# Side-chain swaps in an antibody Fv against a PqqD family protein

The target was a PqqD family protein from unclassified Theionarchaea.

Target sequence (residues named without a prefix): MKQDTSLSLVKQVRIREEEFGAIVYDFVKEKAIAVNKTGLSILNLLEERNYTIDQLTEELSRRYKGDVSVIRNHVIAFVERMLEAGIIEGGNGNEQE

Starting Fv (heavy chain H: and light chain L:, each numbered sequentially): VH: EVKLLESGPGLVQPSQTLSLTCTVSGFSLTKFAVSWVRQPPGKGLEWIAAISSSGSTYYNSALKSRLSINRDTSKSQVFLKMNSLQTEDTAIYFCTRHPLNIHLDYWGPGTMVTVSS VL: DIQMTQSPPSLSASLGDKVTITCQASQDISYYLAWYQQKPGKAPRQLIRYTSLRSLGTPSRFSGSGSGRDFSFSISNVASEDIASYYCLQGYSGYTFGAGTKLEIK

Predicted starting complex, target first:
């Protein structure tokens, strides 16, 4: 059985766009994190709906030139940082029950 | 600072049930999955069980009939139970965290379990 | 169940050599492969995840490549601190470690 983690933006964060990318504020933890323009693109996608790593990579591949594996590695690294910061969470599609 | 620490009985007899505890700190069990991995002395690594952030359980198919993994999220503990111990179950048992599939990023130091009469 | 065939089981190298370890999966696992280093008496340390992404603190002389069923891990400019056992791990469906490769320096 494939394991493909579905990712979602946590409810308590707000995203403020800036020239460099964005500031992400977590109202529960009272912390702010800066992200670059690529990171903002990923967070905007997650604000709309849930995505897997592969789905995020596909969307970014339409916007950015480059090897798909390089884009995927950037997505993975960003997602890992956001999971650690608690800005996104890994879900298995709890809405499917 | 993410930490995982295994605790267990050390020496056990054949046919008994092994009970191991992984105590975690620096993250929530509702946000990250935890796996158990074992290594017999002088041998390779073997993944044995996992519990996801949602509480779903996964087992190595060769061992599944003897294994049970559970957790108490309020105590930050993950439990592994293995029935019908044999001498071949002698190993160092590690618990390890993964935020994403395949990303076992933090490991405990391991606890030695010796199954001997 | 997915089987992982890791080769070679042991490897002897001189300092400065390039060495390559392979893992072959019994089915397509896409890019869900990681490489771990383990020194005696220690927990494993992840060096590479998702086939080619170096984990934090992994020196650039370590690299990974492959896709589908066939994966390679290379150490360029082998150093004495690289004496260890190396394991691949698939995470596509369940988790399966390769049998390991013991690297020795001659």
């Amino acid at each position: 059985m494939k394991q493909d983690t579905s990712l979602s933006l946590v409810k308590q964060v707000r995203i403020r766009e800036e020239e460099f990318g964005a500031i992400v504020y977590d109202f529960v933890k009272e912390k702010a994190i800066a992200v670059n323009k690529t990171g903002l693109s990923i967070l905007n996608l997650l604000e709309e709906r849930n995505y897997t790593i592969d789905q995020l990579t596909e969307e970014l591949s339409r916007r950015y030139k480059g090897d798909v594996s390089v884009i995927r590695n950037h997505v993975i690294a960003f997602v890992e940082r956001m999971l650690e910061a608690g800005i996104i969470e890994g879900g298995n599609g709890n809405e499917q029950e | 600072e993410v930490k995982l620490l295994e605790s267990g009985p050390g020496l056990v007899q054949p046919s008994q049930t092994l009970s191991l505890t992984c105590t975690v700190s620096g993250f929530s069990l509702t946000k990250f999955a935890v796996s158990w991995v074992r290594q017999p002395p002088g041998k390779g690594l073997e993944w044995i069980a996992a519990i996801s952030s949602s509480g779903s359980t996964y087992y190595n198919s060769a061992l599944k009939s003897r294994l049970s993994i559970n957790r108490d999220t309020s105590k930050s503990q993950v439990f592994l139970k293995m029935n019908s111990l044999q001498t071949e179950d002698t190993a160092i048992y590690f618990c390890t965290r993964h935020p994403l599939n395949i990303h076992l990023d933090y490991w405990g130091p391991g606890t030695m379990v010796t199954v001997s009469s | 169940d997915i089987q992982m065939t890791q080769s070679p089981p042991s490897l002897s190298a001189s300092l400065g050599d390039k060495v390559t370890i392979t893992c072959q999966a019994s089915q397509d696992i896409s890019y869900y492969l990681a490489w771990y280093q383990q020194k005696p008496g220690k927990a494993p340390r992840q060096l590479i995840r998702y086939t080619s992404l170096r984990s934090l603190g992994t020196p650039s002389r370590f690299s990974g490549s492959g896709s589908g069923r066939d994966f390679s891990f290379s150490i360029s400019n082998v150093a004495s601190e690289d004496i260890a056992s190396y394991y691949c791990l698939q995470g596509y469906s369940g988790y399966t470690f390769g049998a390991g490769t013991k690297l020795e320096i001659k």

Every structure, and every verdict on whether a swap helped, hurt or preserved binding, was computed rather than measured.

Variant 1. With H:P99V/H:N101D/L:Y92S, the predicted interaction was reinforced, and this became the current lead. In CDR-H3, H:Pro99 had only grazed Leu83, whereas valine packed against Glu80. H:Asp101 rested against Gln3 without the asparagine's hydrogen bond to its backbone. L:Ser92 traded the tyrosine's hold on Lys2 for a backbone-to-backbone hydrogen bond with Gln3, and L:Tyr32 lost its bond to Asp4. The new contacts may have outweighed the losses, but no single swap could be credited.

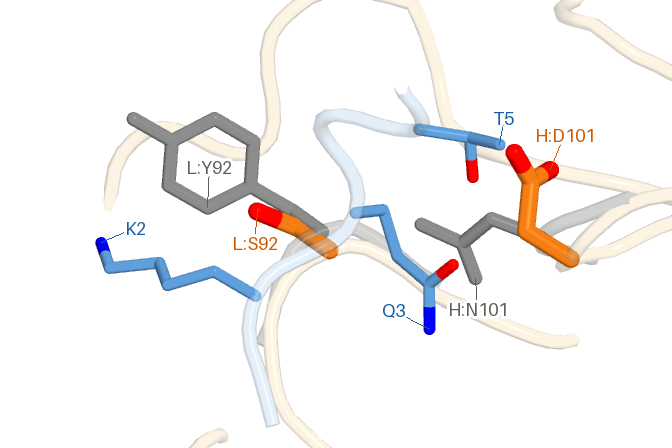
H:N101D and L:Y92S near Lys2, Gln3 and Thr5, with old side chains gray, new ones orange and target residues blue. Only one of the repeated predictions is pictured each time, with dashes for its possible hydrogen bonds; the text goes by what most predictions agree on, which may be fewer bonds.

Variant 2. The sequence containing H:S52T/H:L100P/L:Y95F was predicted to bind far more loosely and was dropped. In the lead, H:Leu100 lay against Thr5, Ile53, Glu80 and Leu83, L:Tyr95 touched Met1 and hydrogen-bonded to Gln3, and H:Ser52 had no lasting contact. The variant could not be placed reliably on the target. Proline may have distorted CDR-H3, and phenylalanine lacks tyrosine's hydrogen-bonding hydroxyl.

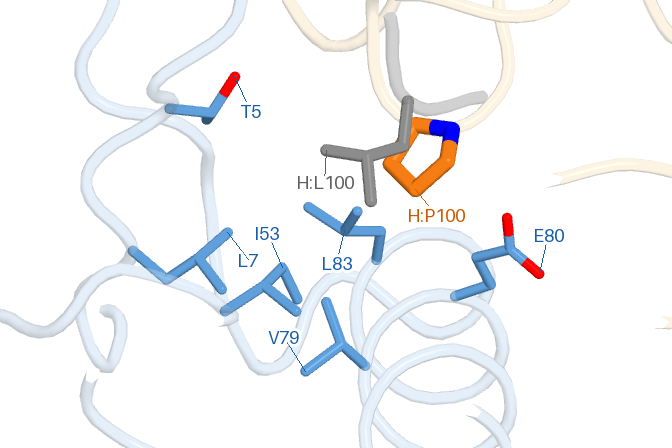
H:L100P overlaid on the earlier design's pose, near Thr5, Ile53, Glu80 and Leu83.

Variant 3. For H:L100V, expected binding was weaker than the current lead's, so leucine stayed. Valine still met Thr5 and Leu83 but no longer packed against Ile53 or Glu80, and a new hydrogen bond from H:Asp101 to Thr5 did not compensate. Both side chains are hydrophobic, so leucine's extra reach probably mattered.

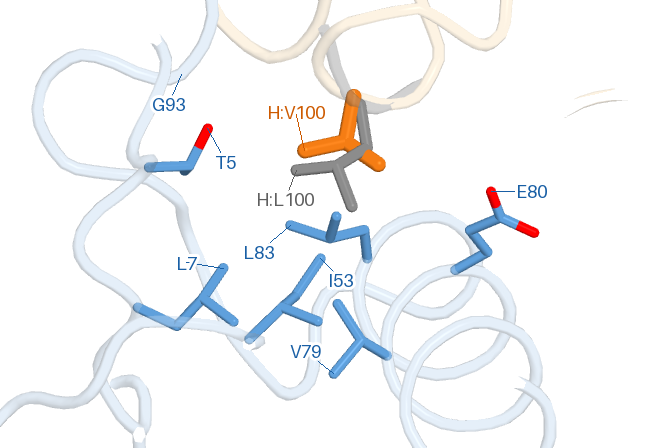
H:L100V among Thr5, Ile53, Val79, Glu80 and Leu83.

Variant 4. A triple swap, H:F32L/H:Y58F/L:Y50D, greatly weakened modelled binding and was discarded. It left no trustworthy pose to inspect. Previously H:Phe32 had leaned on Glu84, H:Tyr58 on Met1 and L:Tyr50 on Ile76. Aspartate seemed a poor match for hydrophobic Ile76 and nearby acidic Glu80, although the other swaps could share the blame.

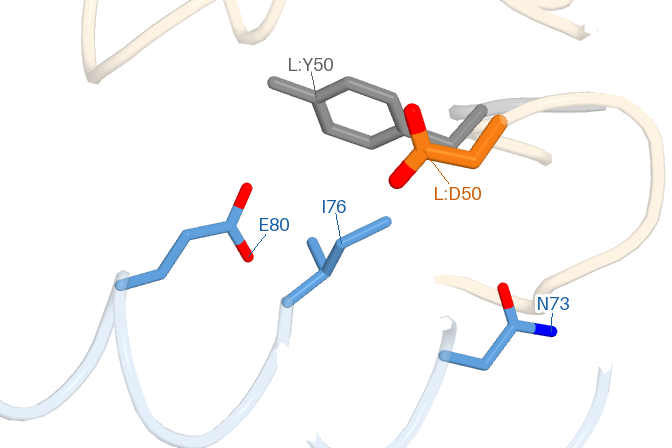
L:Y50D overlaid on the earlier design's pose, beside Asn73, Ile76 and Glu80.

Variant 5. Due to H:D105A, the computed interaction was reinforced, and the variant took over as lead. H:Asp105 had held its negative charge close to Glu84. Alanine made no steady contact itself, but H:Val99 now packed against Glu84 and H:Tyr106 hydrogen-bonded to it. Removing the repulsion probably let CDR-H3 settle around that glutamate.

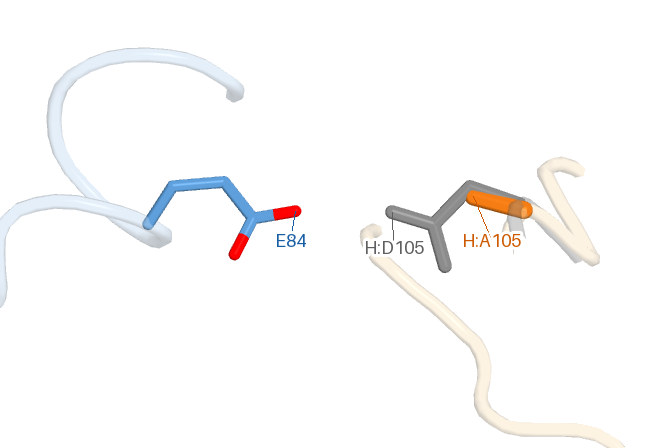
H:D105A beside Glu84.

Variant 6. The sequence containing H:K31R/H:S52W/H:H103N was predicted to bind more tightly, and all three swaps were carried forward. H:Arg31 preserved the lysine's salt bridge to Glu89, while H:Trp52, like the serine, had no stable partner. H:Asn103 kept the histidine's hydrogen bond to Glu80 but lost its packing there, as did H:Leu100. These contacts did not explain the gain.

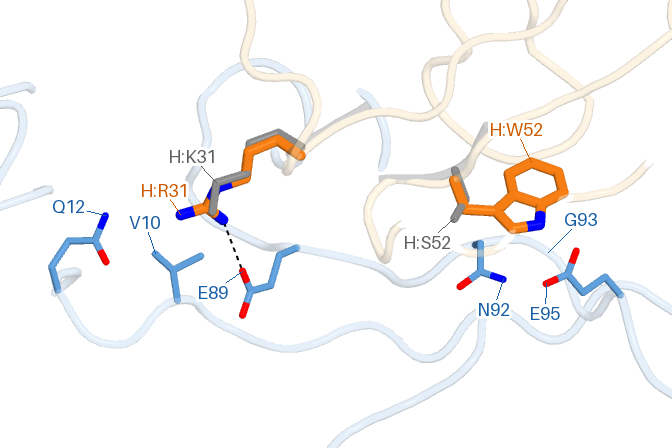
H:K31R and H:S52W with Val10, Glu89, Asn92 and Glu95.

Variant 7. For L:R49N, binding was expected to be weaker than the current lead's, and arginine was retained. This framework residue had both packed against Glu80 and formed a salt bridge with it, whereas asparagine offered only a hydrogen bond. H:Leu100 and H:Asn103 gained packing against Glu80, and L:Leu53 against Ala77, but that apparently could not replace the positive charge.

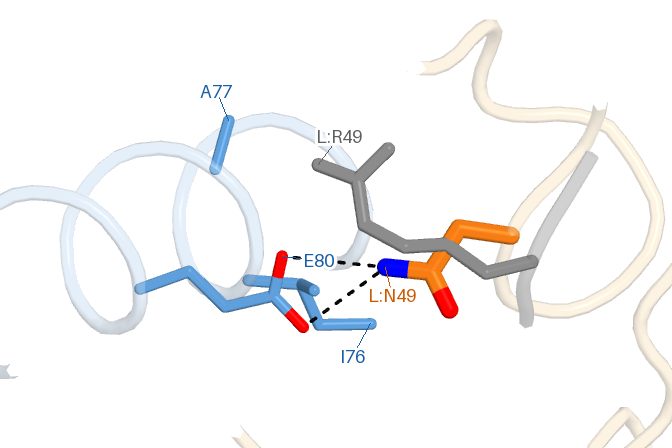
L:R49N near Ile76, Ala77 and Glu80.

Variant 8. Spread over three loops, H:V34L/H:S53Y/L:T51I left predicted binding about as it was and was not adopted. H:Ser53 had merely brushed Gly90, while tyrosine packed against it and hydrogen-bonded to the Gly91 backbone. The other two positions had no steady target contact before or after. Extra contact with this glycine-rich, possibly mobile loop brought no evident net benefit.

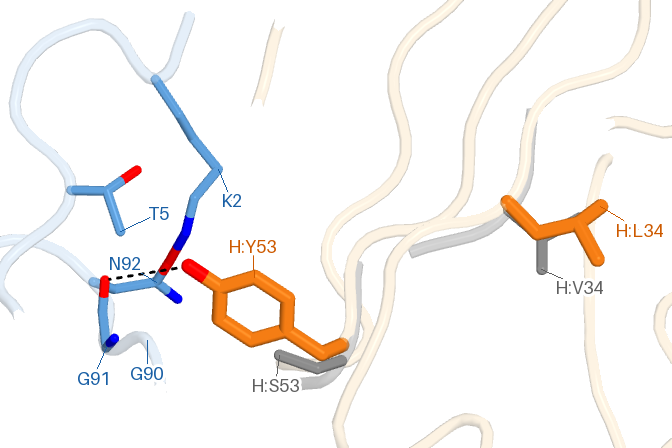
H:S53Y and H:V34L with Gly90, Gly91 and Asn92.

Variant 9. With H:R97V/L:Y32F/L:Y95S, the modelled interaction was severely undermined, and the lead stood. H:Val97 gave up the arginine's salt bridge to Glu84. L:Phe32 still lay against Gln3 but had no hydroxyl to bond to its backbone. L:Tyr95 was not engaging the target in this lead, and neither did serine. The lost polar contacts were the likeliest cause, outweighing new packing of H:Phe27 against Glu84 and H:Leu100 against Glu80.

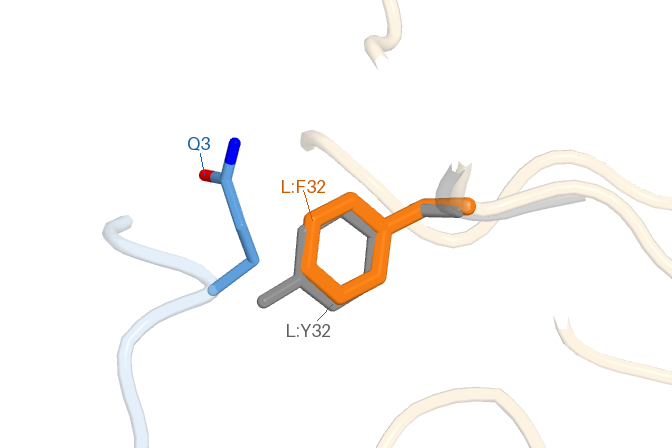
L:Y32F beside Gln3.

Variant 10. The sequence containing L:Y31L/L:S92I/L:S93T was computed to bind far more loosely and was set aside. L:Tyr31 had hydrogen-bonded to Asp54 and packed against Asp54 and Arg72, whereas leucine only skimmed Arg72. The two CDR-L3 positions made little or no contact either way. L:Ser52 also lost its bond to Asn73, though H:Leu100 gained packing against Glu80. The missing tyrosine was the main suspect, but it was not tested alone.

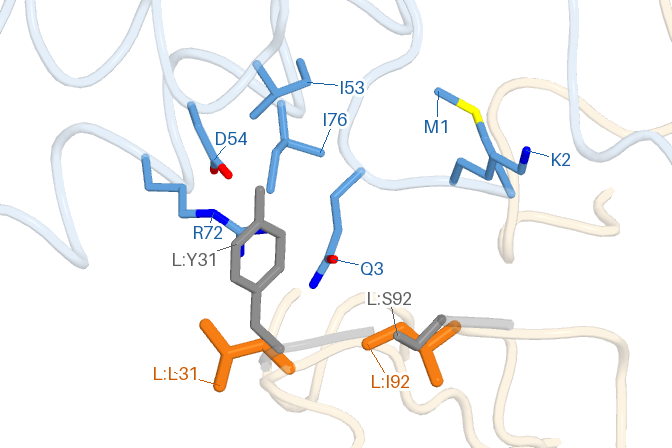
L:Y31L and L:S92I with Met1, Gln3, Asp54 and Arg72.

Variant 11. For L:L53A, expected binding fell below the current lead's, so the swap was rejected. Leucine had spanned Asn73 and Ile76, about one helical turn apart, and alanine reached only Asn73. H:Leu100 also slipped off Thr5. A methyl group was probably too small to cover the hydrophobic surface of Ile76.

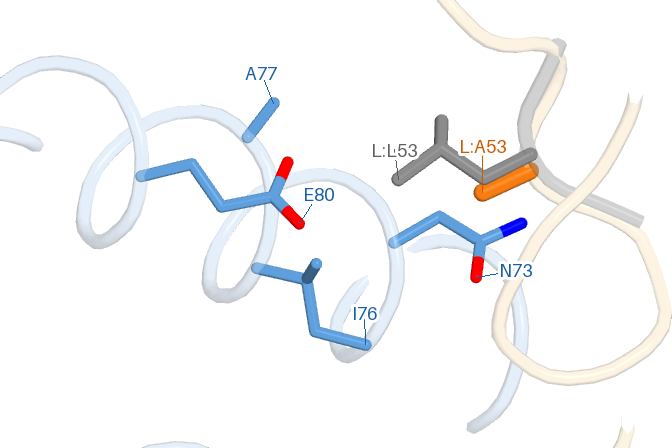
L:L53A near Asn73, Ile76, Ala77 and Glu80.

Variant 12. A move to bulkier side chains, H:S54V/H:L100F/L:S92Y, sharply weakened predicted binding and was not kept. H:Phe100 met Thr5, Ile53 and Leu83 just as leucine had, and H:Val54 stayed at the fringe near Asn92. Replacing a barely engaged serine, L:Tyr92 packed against Met1 and Lys2 and bonded to the Lys2 backbone. Lys2 also gained a salt bridge with H:Asp101 and a backbone hydrogen bond with L:Gly91. The contacts did not account for the drop, though strain from the rigid phenylalanine ring was one possibility.

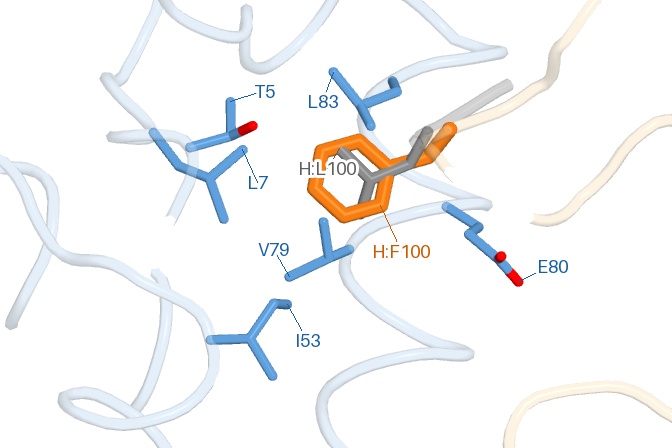
H:L100F among Thr5, Leu7, Ile53, Val79 and Leu83.

Variant 13. Due to H:T57V/L:Y31L/L:S93L, the computed interaction was badly undermined, leaving the lead unchanged. L:Leu31 again lost the tyrosine's grip on Asp54 and hardly reached Arg72. L:Leu93 lost the serine's faint touch on Met1, H:Val57 remained off the interface, and H:Leu100 exchanged Thr5 for Glu80. A second large drop involving L:Y31L added to the case for tyrosine, still without isolating it.

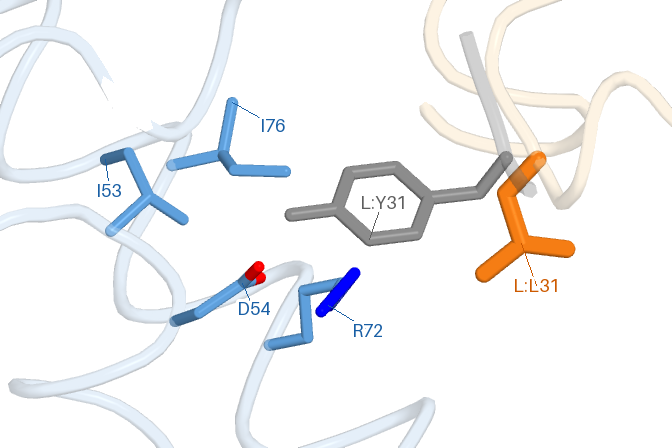
L:Y31L near Ile53, Asp54, Arg72 and Ile76.

Variant 14. The sequence containing H:F32K/L:L53N/L:S92N was predicted to bind far more loosely and went no further. In the lead, H:Phe32 covered Leu83, L:Leu53 covered Asn73 and Ile76, and L:Ser92 lightly touched the target's N-terminus. No dependable binding arrangement emerged for the variant. Putting charged or polar groups against those hydrophobic spots plausibly made them costly to bury.

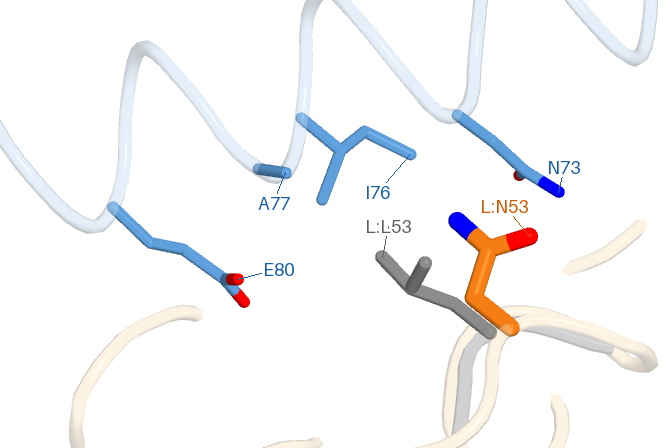
L:L53N overlaid on the earlier design's pose, near Asn73, Ile76, Ala77 and Glu80.

Variant 15. For H:W52S/H:S53G/L:G91S, binding was expected to be weaker, and the current lead held. None of these positions had more than a glancing contact before or after, yet the pose shifted. H:Arg31 traded its Glu89 salt bridge for a hydrogen bond to the Leu83 backbone, H:Phe32 left Leu83, and H:Val99 left Glu84. One or more of the replaced residues may have supported the interface indirectly through loop shape.

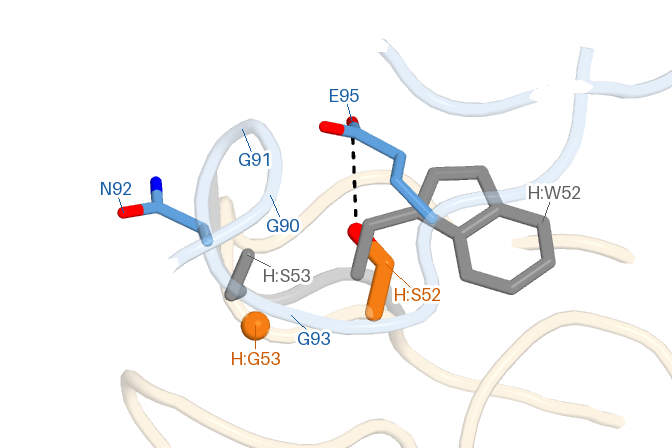
H:W52S and H:S53G beside Gly90, Gly91, Asn92 and Glu95.

Variant 16. A change to both chains, H:Y58V/L:G91I/L:Y95K, greatly weakened modelled binding and was dropped. H:Val58 lost the tyrosine's packing against Glu95. L:Ile91 only grazed Gln3, as glycine had, and L:Lys95, like the tyrosine, found no steady partner. Elsewhere, H:Leu100 moved from Thr5 to Gly91, H:Tyr106 stopped packing against Glu84, and H:Arg31 gained a backbone hydrogen bond with Asn92. Besides the lost ring contact, new bulk and charge in CDR-L3 may have disturbed neighbouring CDR-H3.

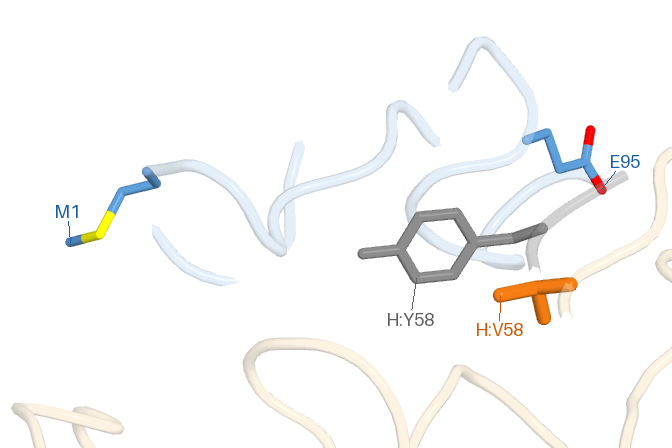
H:Y58V with Met1 and Glu95.

Variant 17. With L:S52N, the predicted interaction was essentially undisturbed, and the lead kept its serine. Both side chains hydrogen-bonded to Asn73, suggesting that either small polar residue could do this job.

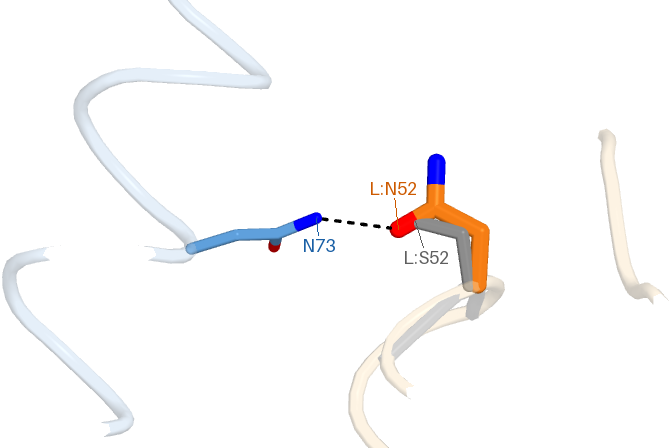
L:S52N beside Asn73.

The best design overall was variant 6, carrying H:K31R/H:S52W/H:P99V/H:N101D/H:H103N/H:D105A/L:Y92S. It was predicted to bind far better than the starting Fv, with a confidently modelled interface.

Final sequence: VH: EVKLLESGPGLVQPSQTLSLTCTVSGFSLTRFAVSWVRQPPGKGLEWIAAIWSSGSTYYNSALKSRLSINRDTSKSQVFLKMNSLQTEDTAIYFCTRHVLDINLAYWGPGTMVTVSS VL: DIQMTQSPPSLSASLGDKVTITCQASQDISYYLAWYQQKPGKAPRQLIRYTSLRSLGTPSRFSGSGSGRDFSFSISNVASEDIASYYCLQGSSGYTFGAGTKLEIK

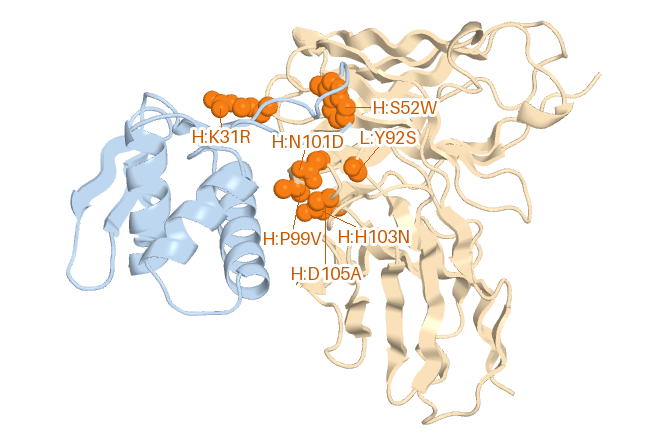
The final complex, with the target pale blue, the binder pale orange and side chains that differ from the start as orange spheres.

Against this target, the predictions favored positive charges and hydrogen-bond donors facing the glutamates: L:Arg49 and H:Asn103 at Glu80, H:Arg97 and H:Tyr106 at Glu84, and H:Arg31 at Glu89. They also favored hydrophobic cover, with H:Leu100 reaching Thr5, Ile53 and Leu83, H:Phe32 on Leu83, H:Val99 along Glu80 and Glu84, and L:Tyr50 and L:Leu53 over Ile76. Single swaps gave the clearest support, for L:Arg49, both leucines and a neutral H:Ala105. Combined swaps suggested keeping L:Tyr31 and L:Tyr32, which both packed and hydrogen-bonded, and the ring of H:Tyr58.

The predictions argued against an acidic side chain beside Glu84, shortening either leucine or giving up the Glu80 salt bridge. Less directly, they disfavored proline or phenylalanine in place of H:Leu100, and charged or small polar replacements for the residues covering Ile76 and Leu83. Added contacts with the target's terminal loops did not reliably help, so the predictions favored matching charge and side-chain size along the helix from Arg72 to Glu84 first.